# Reading an antibody interface on glutathione peroxidase

The surface this antibody Fv covers on a Bacillota glutathione peroxidase is a mix of loops and helices. The loops offer a lysine, a proline and exposed backbone, while the helices present phenylalanines among charged side chains. All structures and binding outcomes described here are computed, not measured.

Target: MSVYDYSVLDKAGKEVGLKEFEGKVLVIANTASKCGFTPQYEGLEALYESFKDQGFSVIAVPANEFLEQEPGTNEEVQSFCKLNYGVTFPVMGKAVVRGEGEIPLFTYLTAQQGFKGFTGEKADFMNSFLNEKFPEFMGDDSIKWNFTKFLINRKGEVIGRFEPTVEPSEMKEAIEAALAE

Starting design: VH: DVQLQESGPSLVKPSQTLSLTCSVTGDSVNSLRRSWIRKFPGNRLEYMGYVLGPILDVYNPSLKSRISITRDTSKNQYYLDLNSVTTEDTATYYCANDIGDYWGQGTLVTVSA VL: DIVLTQSPATLSVTPGNSVSLSCRASQSVVFGFHWYQQKSHESPRLLIKYKSQSVSGIPSRFSGSGSGTDFTLSINSVETEDFGMYFCQQEFGKSITFGGGTKLEIK

Computed backbone of the complex, before any changes:
């Protein structure tokens, strides 16, 4: 099985098979417009601009289940991303990425790359916050918060998982390595 | 129940730093955006800025050279420091959370020689 | 910077009548748009969030509508406790601004 066996809905609710991105290195991220990590859209766009001509793309999947931080319609999310952050990579329709209604793509991603803890200077905050407010999130491999990023190689294999505390710029070397394969 | 309460001086001299405290009860100071907003004489509101834990700080560009919003997790408080005040900084100062679900009662600060 | 222009500055109304308060943005507002009420000697309170979403504890006679640059707060059958100041607010990127306010007063 590979990521190419899965699909997401676009902004209009039309099915988009991930096979359409076959041969590209991909970053797949669940996102939100009202999150402290929302400025990561800038870093994701910078990665896209740097590598898109080498067979790279970013796929953002907006999700509302983390404190309702994606309150807009699909159309409003598109406008938000473009106008606030100049996003030019694909932004899909909203989907559920953990819990009831979780789309199969995210079940697959988290099964391939489990949660290995938060790293970096914001790790202690995230651990405290989640253990206090959402203790049911801890102890499994599910998505923990907005801006969890997965790296997909050119064969559709999930080769990395980067928690929200990892900035997109920190993924650059992993992306370069995946592109060189 | 979440409660926010402002405290600090009611009178500050020009050129000094205005320093206010917001005490948060019923929730962690780090769990939501924690804002400072002021109302000038004449009923004009100005959003001054917010802090969201260690993740993000946002300041009104017109104030960013003078403003600092900080927090103390152990006291469950967050703070406003506004440097180099003038009489134009006379206002009622409010702390508020997120999109203004809760506001403190406000504290009038007068800047006068 | 997004400027919010509220009109009218003062609106006089007889209790029982309905009114609409206008807020116009200098640029399109995506979804971060809210309405607040402030009565004399009270702190502001949130009335409508994200353009038109209801807020717990707010009477159903308050409603919000609009999109793009033009937004309206409607108050059906104004009551005497509704007199006071009304403010719109927007958030777009790091820009968070309020309108100048509309004073609702008894006619």
């Amino acid at each position: 099985m590979s990521v190419y066996d899965y699909s997401v809905l676009d902004k209009a609710g039309k099915e988009v098979g991930l096979k359409e991105f076959e041969g590209k290195v991909l970053v797949i991220a669940n996102t939100a417009s009202k999150c402290g990590f929302t400025p990561q859209y800038e870093g994701l766009e910078a990665l896209y601009e740097s590598f898109k001509d080498q067979g790279f793309s970013v796929i953002a999947v907006p999700a509302n289940e983390f404190l309702e931080q994606e309150p807009g319609t699909n159309e409003e999310v598109q406008s938000f991303c473009k106008l606030n952050y100049g996003v030019t990579f694909p932004v899909m329709g909203k989907a559920v990425v953990r819990g009831e209604g979780e789309i199969p793509l995210f079940t697959y991603l988290t099964a391939q790359q489990g949660f290995k803890g938060f790293t970096g200077e914001k790790a202690d905050f995230m651990n405290s916050f989640l253990n206090e407010k959402f203790p049911e999130f801890m102890g499994d491999d599910s998505i923990k918060w907005n801006f969890t990023k997965f790296l997909i190689n050119r064969k559709g294999e999930v080769i990395g998982r980067f928690e929200p505390t990892v900035e997109p710029s920190e993924m650059k070397e992993a992306i370069e390595a995946a592109l060189a394969e | 129940d979440v409660q926010l309460q402002e405290s600090g001086p009611s009178l500050v001299k020009p050129s000094q730093t205005l320093s206010l405290t917001c005490s948060v009860t019923g929730d962690s100071v780090n769990s939501l955006r924690r804002s400072w907003i002021r109302k000038f004489p004449g009923n004009r509101l100005e959003y001054m800025g917010y802090v969201l834990g260690p993740i993000l700080d946002v300041y009104n560009p017109s104030l960013k050279s003078r403003i600092s919003i900080t927090r103390d997790t152990s006291k469950n408080q967050y703070y406003l420091d506004l440097n180099s005040v003038t009489t134009e900084d006379t206002a009622t100062y409010y702390c508020a959370n997120d999109i203004g679900d809760y506001w403190g009662q406000g504290t009038l600060v007068t800047v006068s020689a | 910077d997004i400027v919010l222009t509220q009109s009218p500055a003062t609106l006089s109304v007889t209790p029982g009548n309905s009114v609409s308060l206008s807020c116009r943005a200098s640029q399109s507002v995506v979804f971060g748009f809210h309405w607040y009420q402030q009565k004399s000697h009270e702190s502001p309170r949130l009335l409508i969030k994200y353009k038109s979403q209801s807020v717990s504890g707010i009477p159903s006679r308050f409603s919000g509508s609009g999109s793009g640059t033009d937004f309206t707060l409607s108050i059906n059958s104004v009551e005497t406790e509704d007199f006071g100041m009304y403010f719109c607010q927007q958030e777009f990127g790091k820009s968070i601004t309020f309108g100048g306010g509309t004073k609702l007063e008894i006619k």

Numbering runs sequentially along each chain rather than by an antibody scheme. Binder residues are marked VH or VL, and unmarked residues belong to the target.

In the starting model, VH covers G36, F37, P39, K122 and F125, while VL reaches from S33 and K34 across P71 to the helix bearing E76, F80 and N84. This design is the current lead as the trials begin.

## Trial 1

VH L56, in CDR-H2, rests against G36 and P39. What does the charged replacement VH L56R do?

Prediction: Predicted affinity is about unchanged, and the current lead stays. Arginine gives up G36 but still lies against P39, perhaps because its hydrocarbon stem can stand in for leucine.

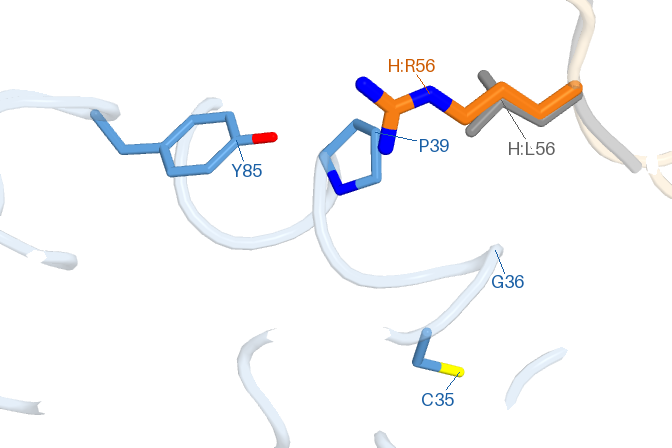
VH L56R beside target G36 and P39, with the old side chain gray, the new one orange and target residues blue. The close-ups each come from a single predicted structure, whose polar contacts are dashed; only those that persist from model to model count as bonds in the text.

## Trial 2

How does the combination VH I55T / VL V30M / VL Q53M fare?

Prediction: Predicted affinity decreases sharply, and the edits are dropped. In the current lead, VH I55 nestles among G36, F37, K122 and F125, VL V30 meets E76, S79 and F80, and VL Q53 only grazes P71. The variant cannot be placed reliably on the target. Threonine may be too polar for its aromatic neighbours, or methionine too long beside the helix, but the edits cannot be judged separately.

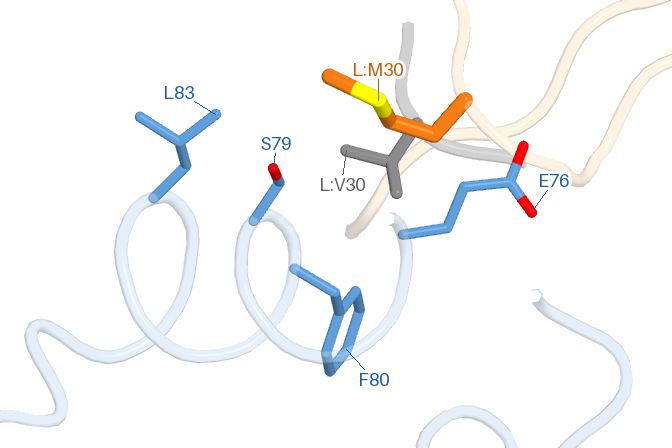
VL V30M with target E76, S79, F80 and L83.

## Trial 3

VL Y50, in CDR-L2, leans on P71. What follows when VL Y50F removes its hydroxyl?

Prediction: Predicted affinity decreases, so tyrosine stays. Phenylalanine keeps P71 and adds K34, while VH S31 reaches F129 and VL Q53 hydrogen-bonds to the P71 backbone. These gains do not explain the decrease, though a hydroxyl may suit the nearby lysine.

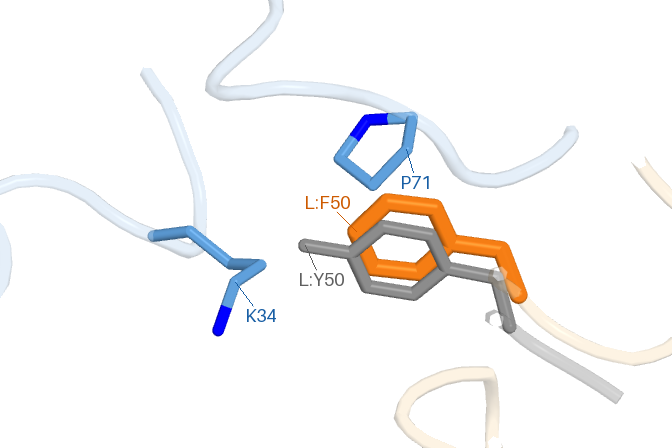
VL Y50F next to target K34 and P71.

## Trial 4

VH G53, in CDR-H2, just brushes F125. What is the effect of giving it a side chain with VH G53L?

Prediction: There is a large decrease in predicted affinity, and glycine is retained. No dependable bound structure emerges. Leucine would normally suit a phenylalanine neighbour, so the loop may need the space or the unusual backbone angles that glycine allows.

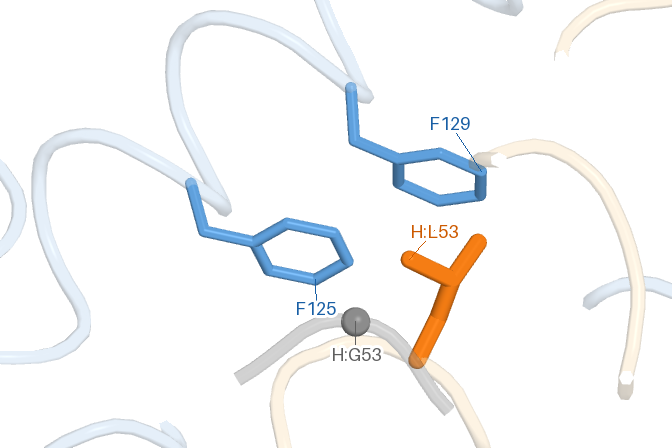
VH G53L laid onto the earlier design's pose, near target F125 and F129.

## Trial 5

What happens when three loops change together in VH G53M / VL F31Q / VL E91Q?

Prediction: Predicted affinity decreases steeply, and none is kept. The variant's placement is uncertain. Beforehand, VL F31 spreads over S33, K34, P71, G72, E76 and F80, and VL E91 forms a salt bridge with K34. Losing the ring, the charge or the glycine beside F125 could each contribute.

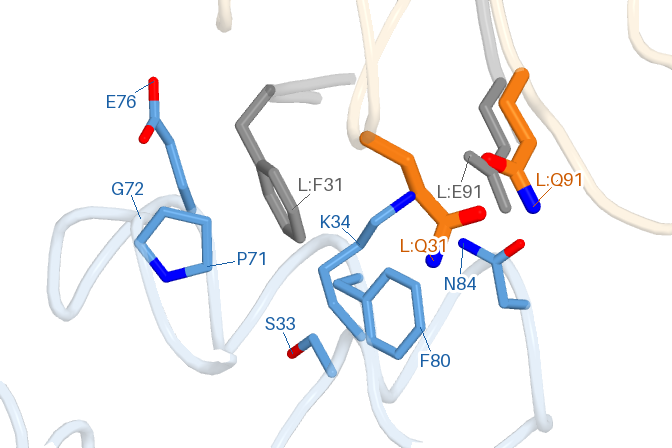
VL F31Q / VL E91Q laid onto the earlier design's pose, with target K34, P71, E76 and F80.

## Trial 6

VH N30, in CDR-H1, touches F125. How does a ring serve here, as in VH N30H?

Prediction: Predicted affinity holds roughly level, leaving the current lead in place. Histidine contacts both F125 and F129, showing that an added contact need not bring a predicted gain.

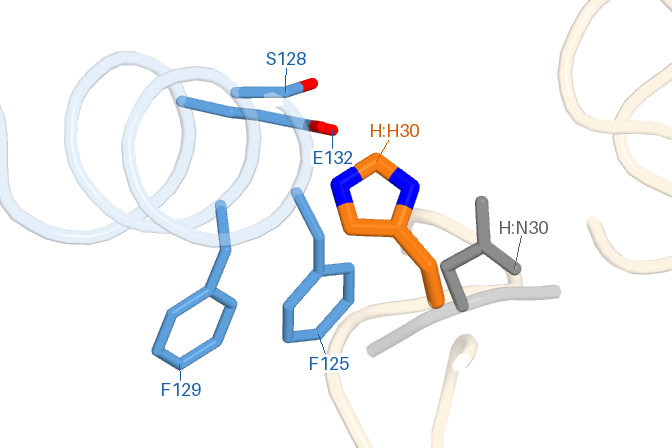
VH N30H alongside target F125, F129 and E132.

## Trial 7

VL G32, in CDR-L1, has no consistent contact with the target. What comes of VL G32M?

Prediction: Predicted affinity increases greatly, and this variant becomes the current lead. Methionine settles against S33, K34 and F80, and elsewhere the VH I55 backbone gains a hydrogen bond to K122. The flexible, nonpolar side chain probably fills an empty space between the target's loop and helix.

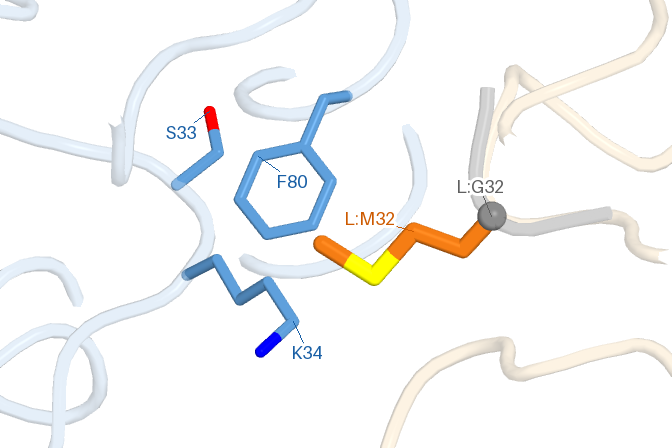
VL G32M among target S33, K34 and F80.

## Trial 8

VH L52, in CDR-H2, makes only glancing contact with G36. What does the polar edit VH L52Q change?

Prediction: Predicted affinity increases, and the edit joins VL G32M in the current lead. Glutamine sits against G36, and VL Y50 gains a hydrogen bond to K34. Because glycine leaves its backbone exposed, an amide may be a better neighbour here than a hydrocarbon.

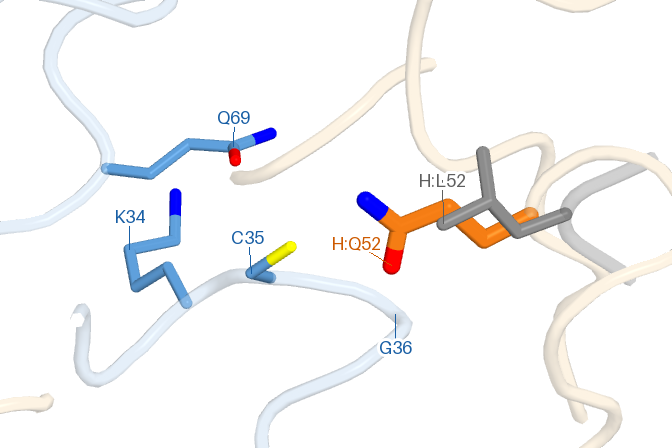
VH L52Q near target K34, C35, G36 and Q69.

## Trial 9

How does the interface respond to VH L56Y / VL F31H / VL F92T?

Prediction: A decrease in predicted affinity leaves the current lead as it is. VH Y56 keeps leucine's contacts with G36 and P39. VL H31 holds E76 and F80 but loses P71 and G72. In CDR-L3, VL F92 lies against L83 and N84, whereas threonine scarcely reaches N84. Reduced VL packing is a plausible cause, though no edit is isolated.

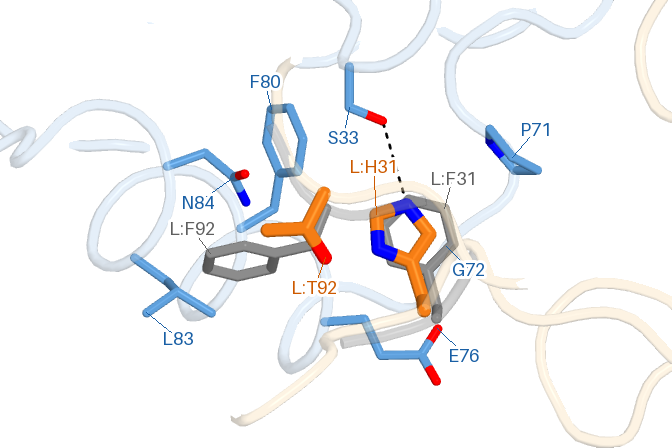
VL F31H / VL F92T with target P71, G72, F80, L83 and N84.

## Trial 10

What results from VH I55V / VL F31H / VL Q53F?

Prediction: Predicted affinity decreases by a wide margin, and the set is discarded. Valine shortens the side chain facing F37 and F125, histidine puts a more polar ring beside P71 and F80, and phenylalanine replaces a glutamine that skims P71. Without a trustworthy model of this complex, their shares in the loss are unknown.

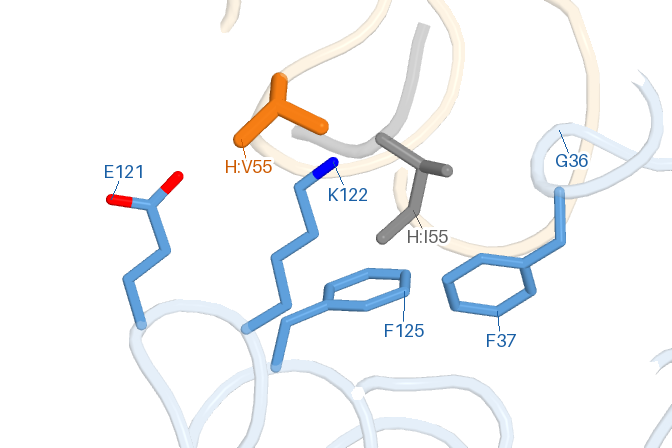
VH I55V laid onto the earlier design's pose, amid target G36, F37, K122 and F125.

## Trial 11

What if VH L56G removes the side chain facing G36 and P39?

Prediction: Predicted affinity decreases, and leucine remains. Glycine makes no lasting target contact, and neighbouring VH I55 loses F125. A side chain here seems both to cover the target and to steady the loop.

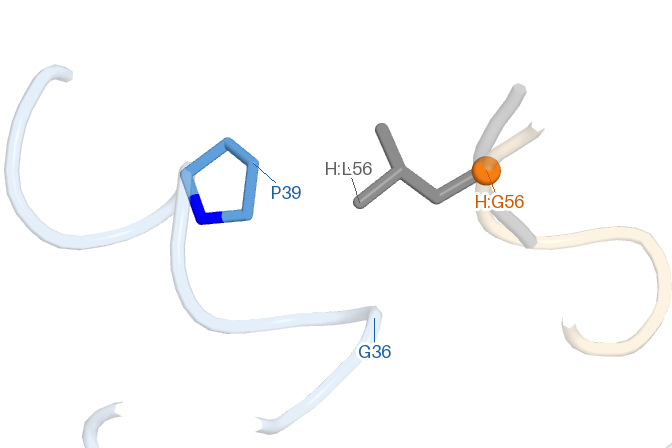
VH L56G opposite target G36 and P39.

## Trial 12

Arginine can lie flat against an aromatic ring. How does VH G53R fare beside F125?

Prediction: The decrease in predicted affinity is large, so the edit is left out. Arginine does rest on F125, which glycine hardly reaches, and VH P54 gains F37 and K122. However, VH I55 loses F125. The rearrangement suggests that a side chain at VH position 53 disturbs the loop's fit.

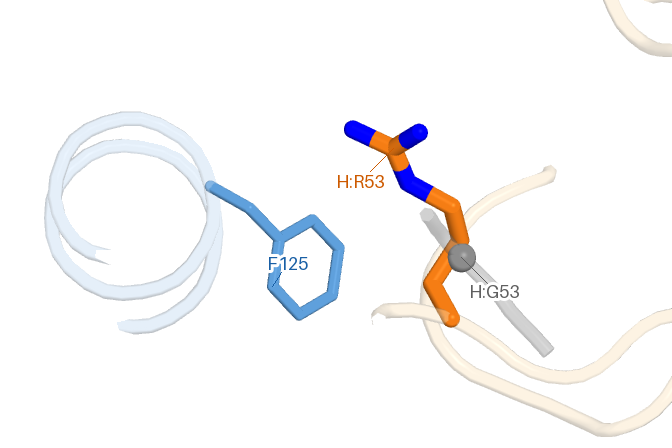
VH G53R beside target F125.

## Trial 13

What do the small polar substitutions VH G53S / VH I55N / VL F31T do together?

Prediction: Predicted affinity decreases heavily, and the current lead stands. No reliable binding arrangement is found. The edits replace the glycine near F125, the isoleucine against F37 and F125, and the ring over P71 and F80. Lost nonpolar packing and an altered loop shape are both possible causes.

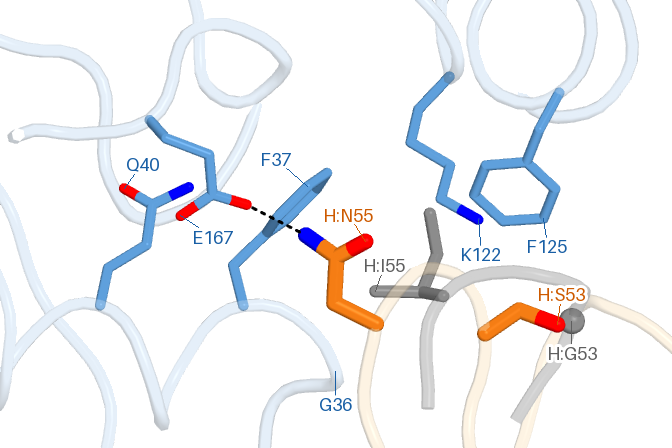
VH I55N / VH G53S with target G36, F37, K122 and F125.

## Trial 14

With VL G32M and VH L52Q now present, what does VH L56R do?

Prediction: Once again predicted affinity is essentially the same, and leucine is kept. This time arginine matches both of its contacts, G36 and P39. The position appears to tolerate a charged tip on a side chain that can still pack.

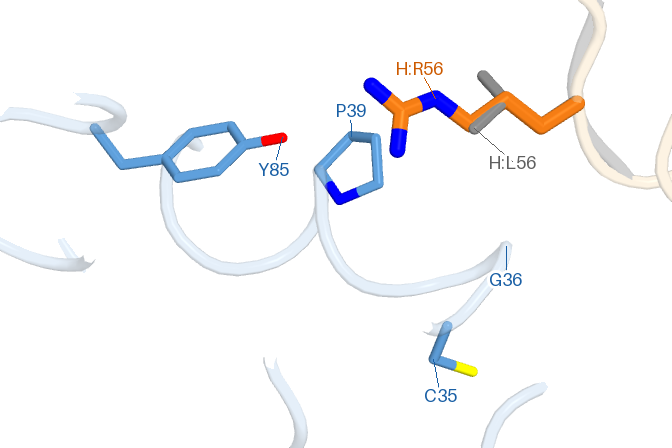
VH L56R near target C35, G36, P39 and Y85.

## Trial 15

What is the outcome of VH Q52D / VH D101E / VL Q53R?

Prediction: Predicted affinity increases, and all three edits enter the current lead. VH D52 keeps glutamine's contact with G36 and adds a hydrogen bond to its backbone. VL R53 hydrogen-bonds to the backbone of P71, which glutamine only brushes. VH position 101, in CDR-H3, has no stable target contact before or after. Aspartate can accept a bond from a backbone NH and arginine can donate one to a carbonyl, which may explain the gain, but no single edit can be credited.

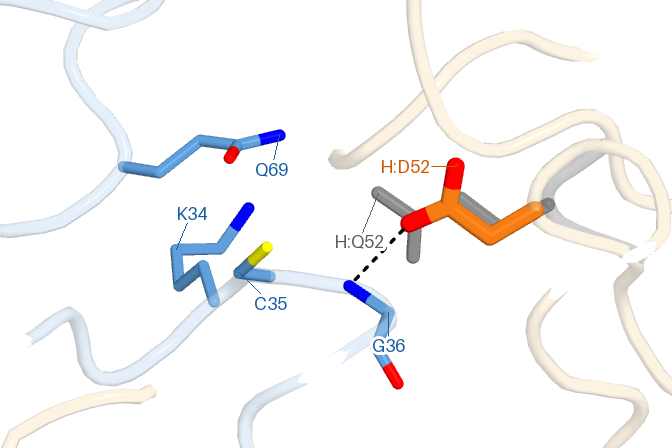
VH Q52D with target K34, C35, G36 and Q69.

## The resulting design

The best design overall carries VH L52D / VH D101E / VL G32M / VL Q53R. Its predicted affinity is far above that of the start, and its interface is modelled with confidence.

Final design: VH: DVQLQESGPSLVKPSQTLSLTCSVTGDSVNSLRRSWIRKFPGNRLEYMGYVDGPILDVYNPSLKSRISITRDTSKNQYYLDLNSVTTEDTATYYCANDIGEYWGQGTLVTVSA VL: DIVLTQSPATLSVTPGNSVSLSCRASQSVVFMFHWYQQKSHESPRLLIKYKSRSVSGIPSRFSGSGSGTDFTLSINSVETEDFGMYFCQQEFGKSITFGGGTKLEIK

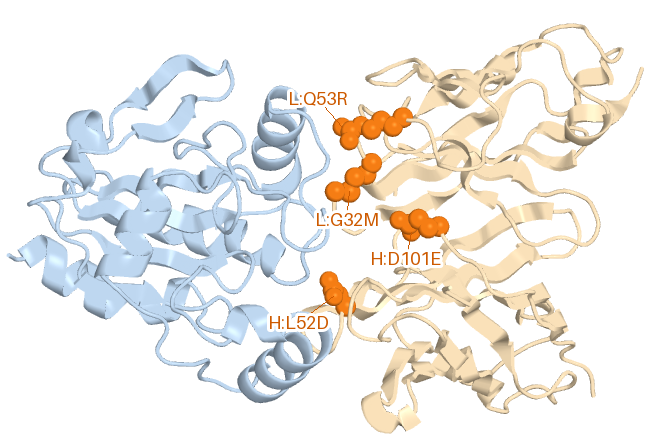
The whole final complex, with the target pale blue, the binder pale orange and side chains that differ from the start as orange spheres.

## What this target wants from a binder

The predictions favor nonpolar packing on two patches. Around F80, the clearest gain comes from VL M32, which also reaches S33 and K34. VL V30, VL F31 and VL F92 cover the surrounding surface. Around F37 and F125, VH I55 is central, with VH P54 and VH N30 also touching F125. Every variant that changes VH I55 or VL F31 lowers predicted affinity, although always in company with other edits.

Near the target's loops, the predictions favor polar partners: glutamine or aspartate at VH position 52 beside G36, tyrosine over phenylalanine at VL position 50, and possibly arginine at VL position 53 for the P71 backbone. In the final model, salt bridges join VH D27 to K133, VL K51 to E76, and VH D98 to K34, whose partner at the start is VL E91. None of these bridges is tested alone.

There is some freedom at VH position 30, which accepts histidine, and at VH position 56, which accepts arginine. The predictions argue against cutting VH L56 down to glycine, against trading the main nonpolar side chains for smaller or more polar ones, and most clearly against replacing VH G53.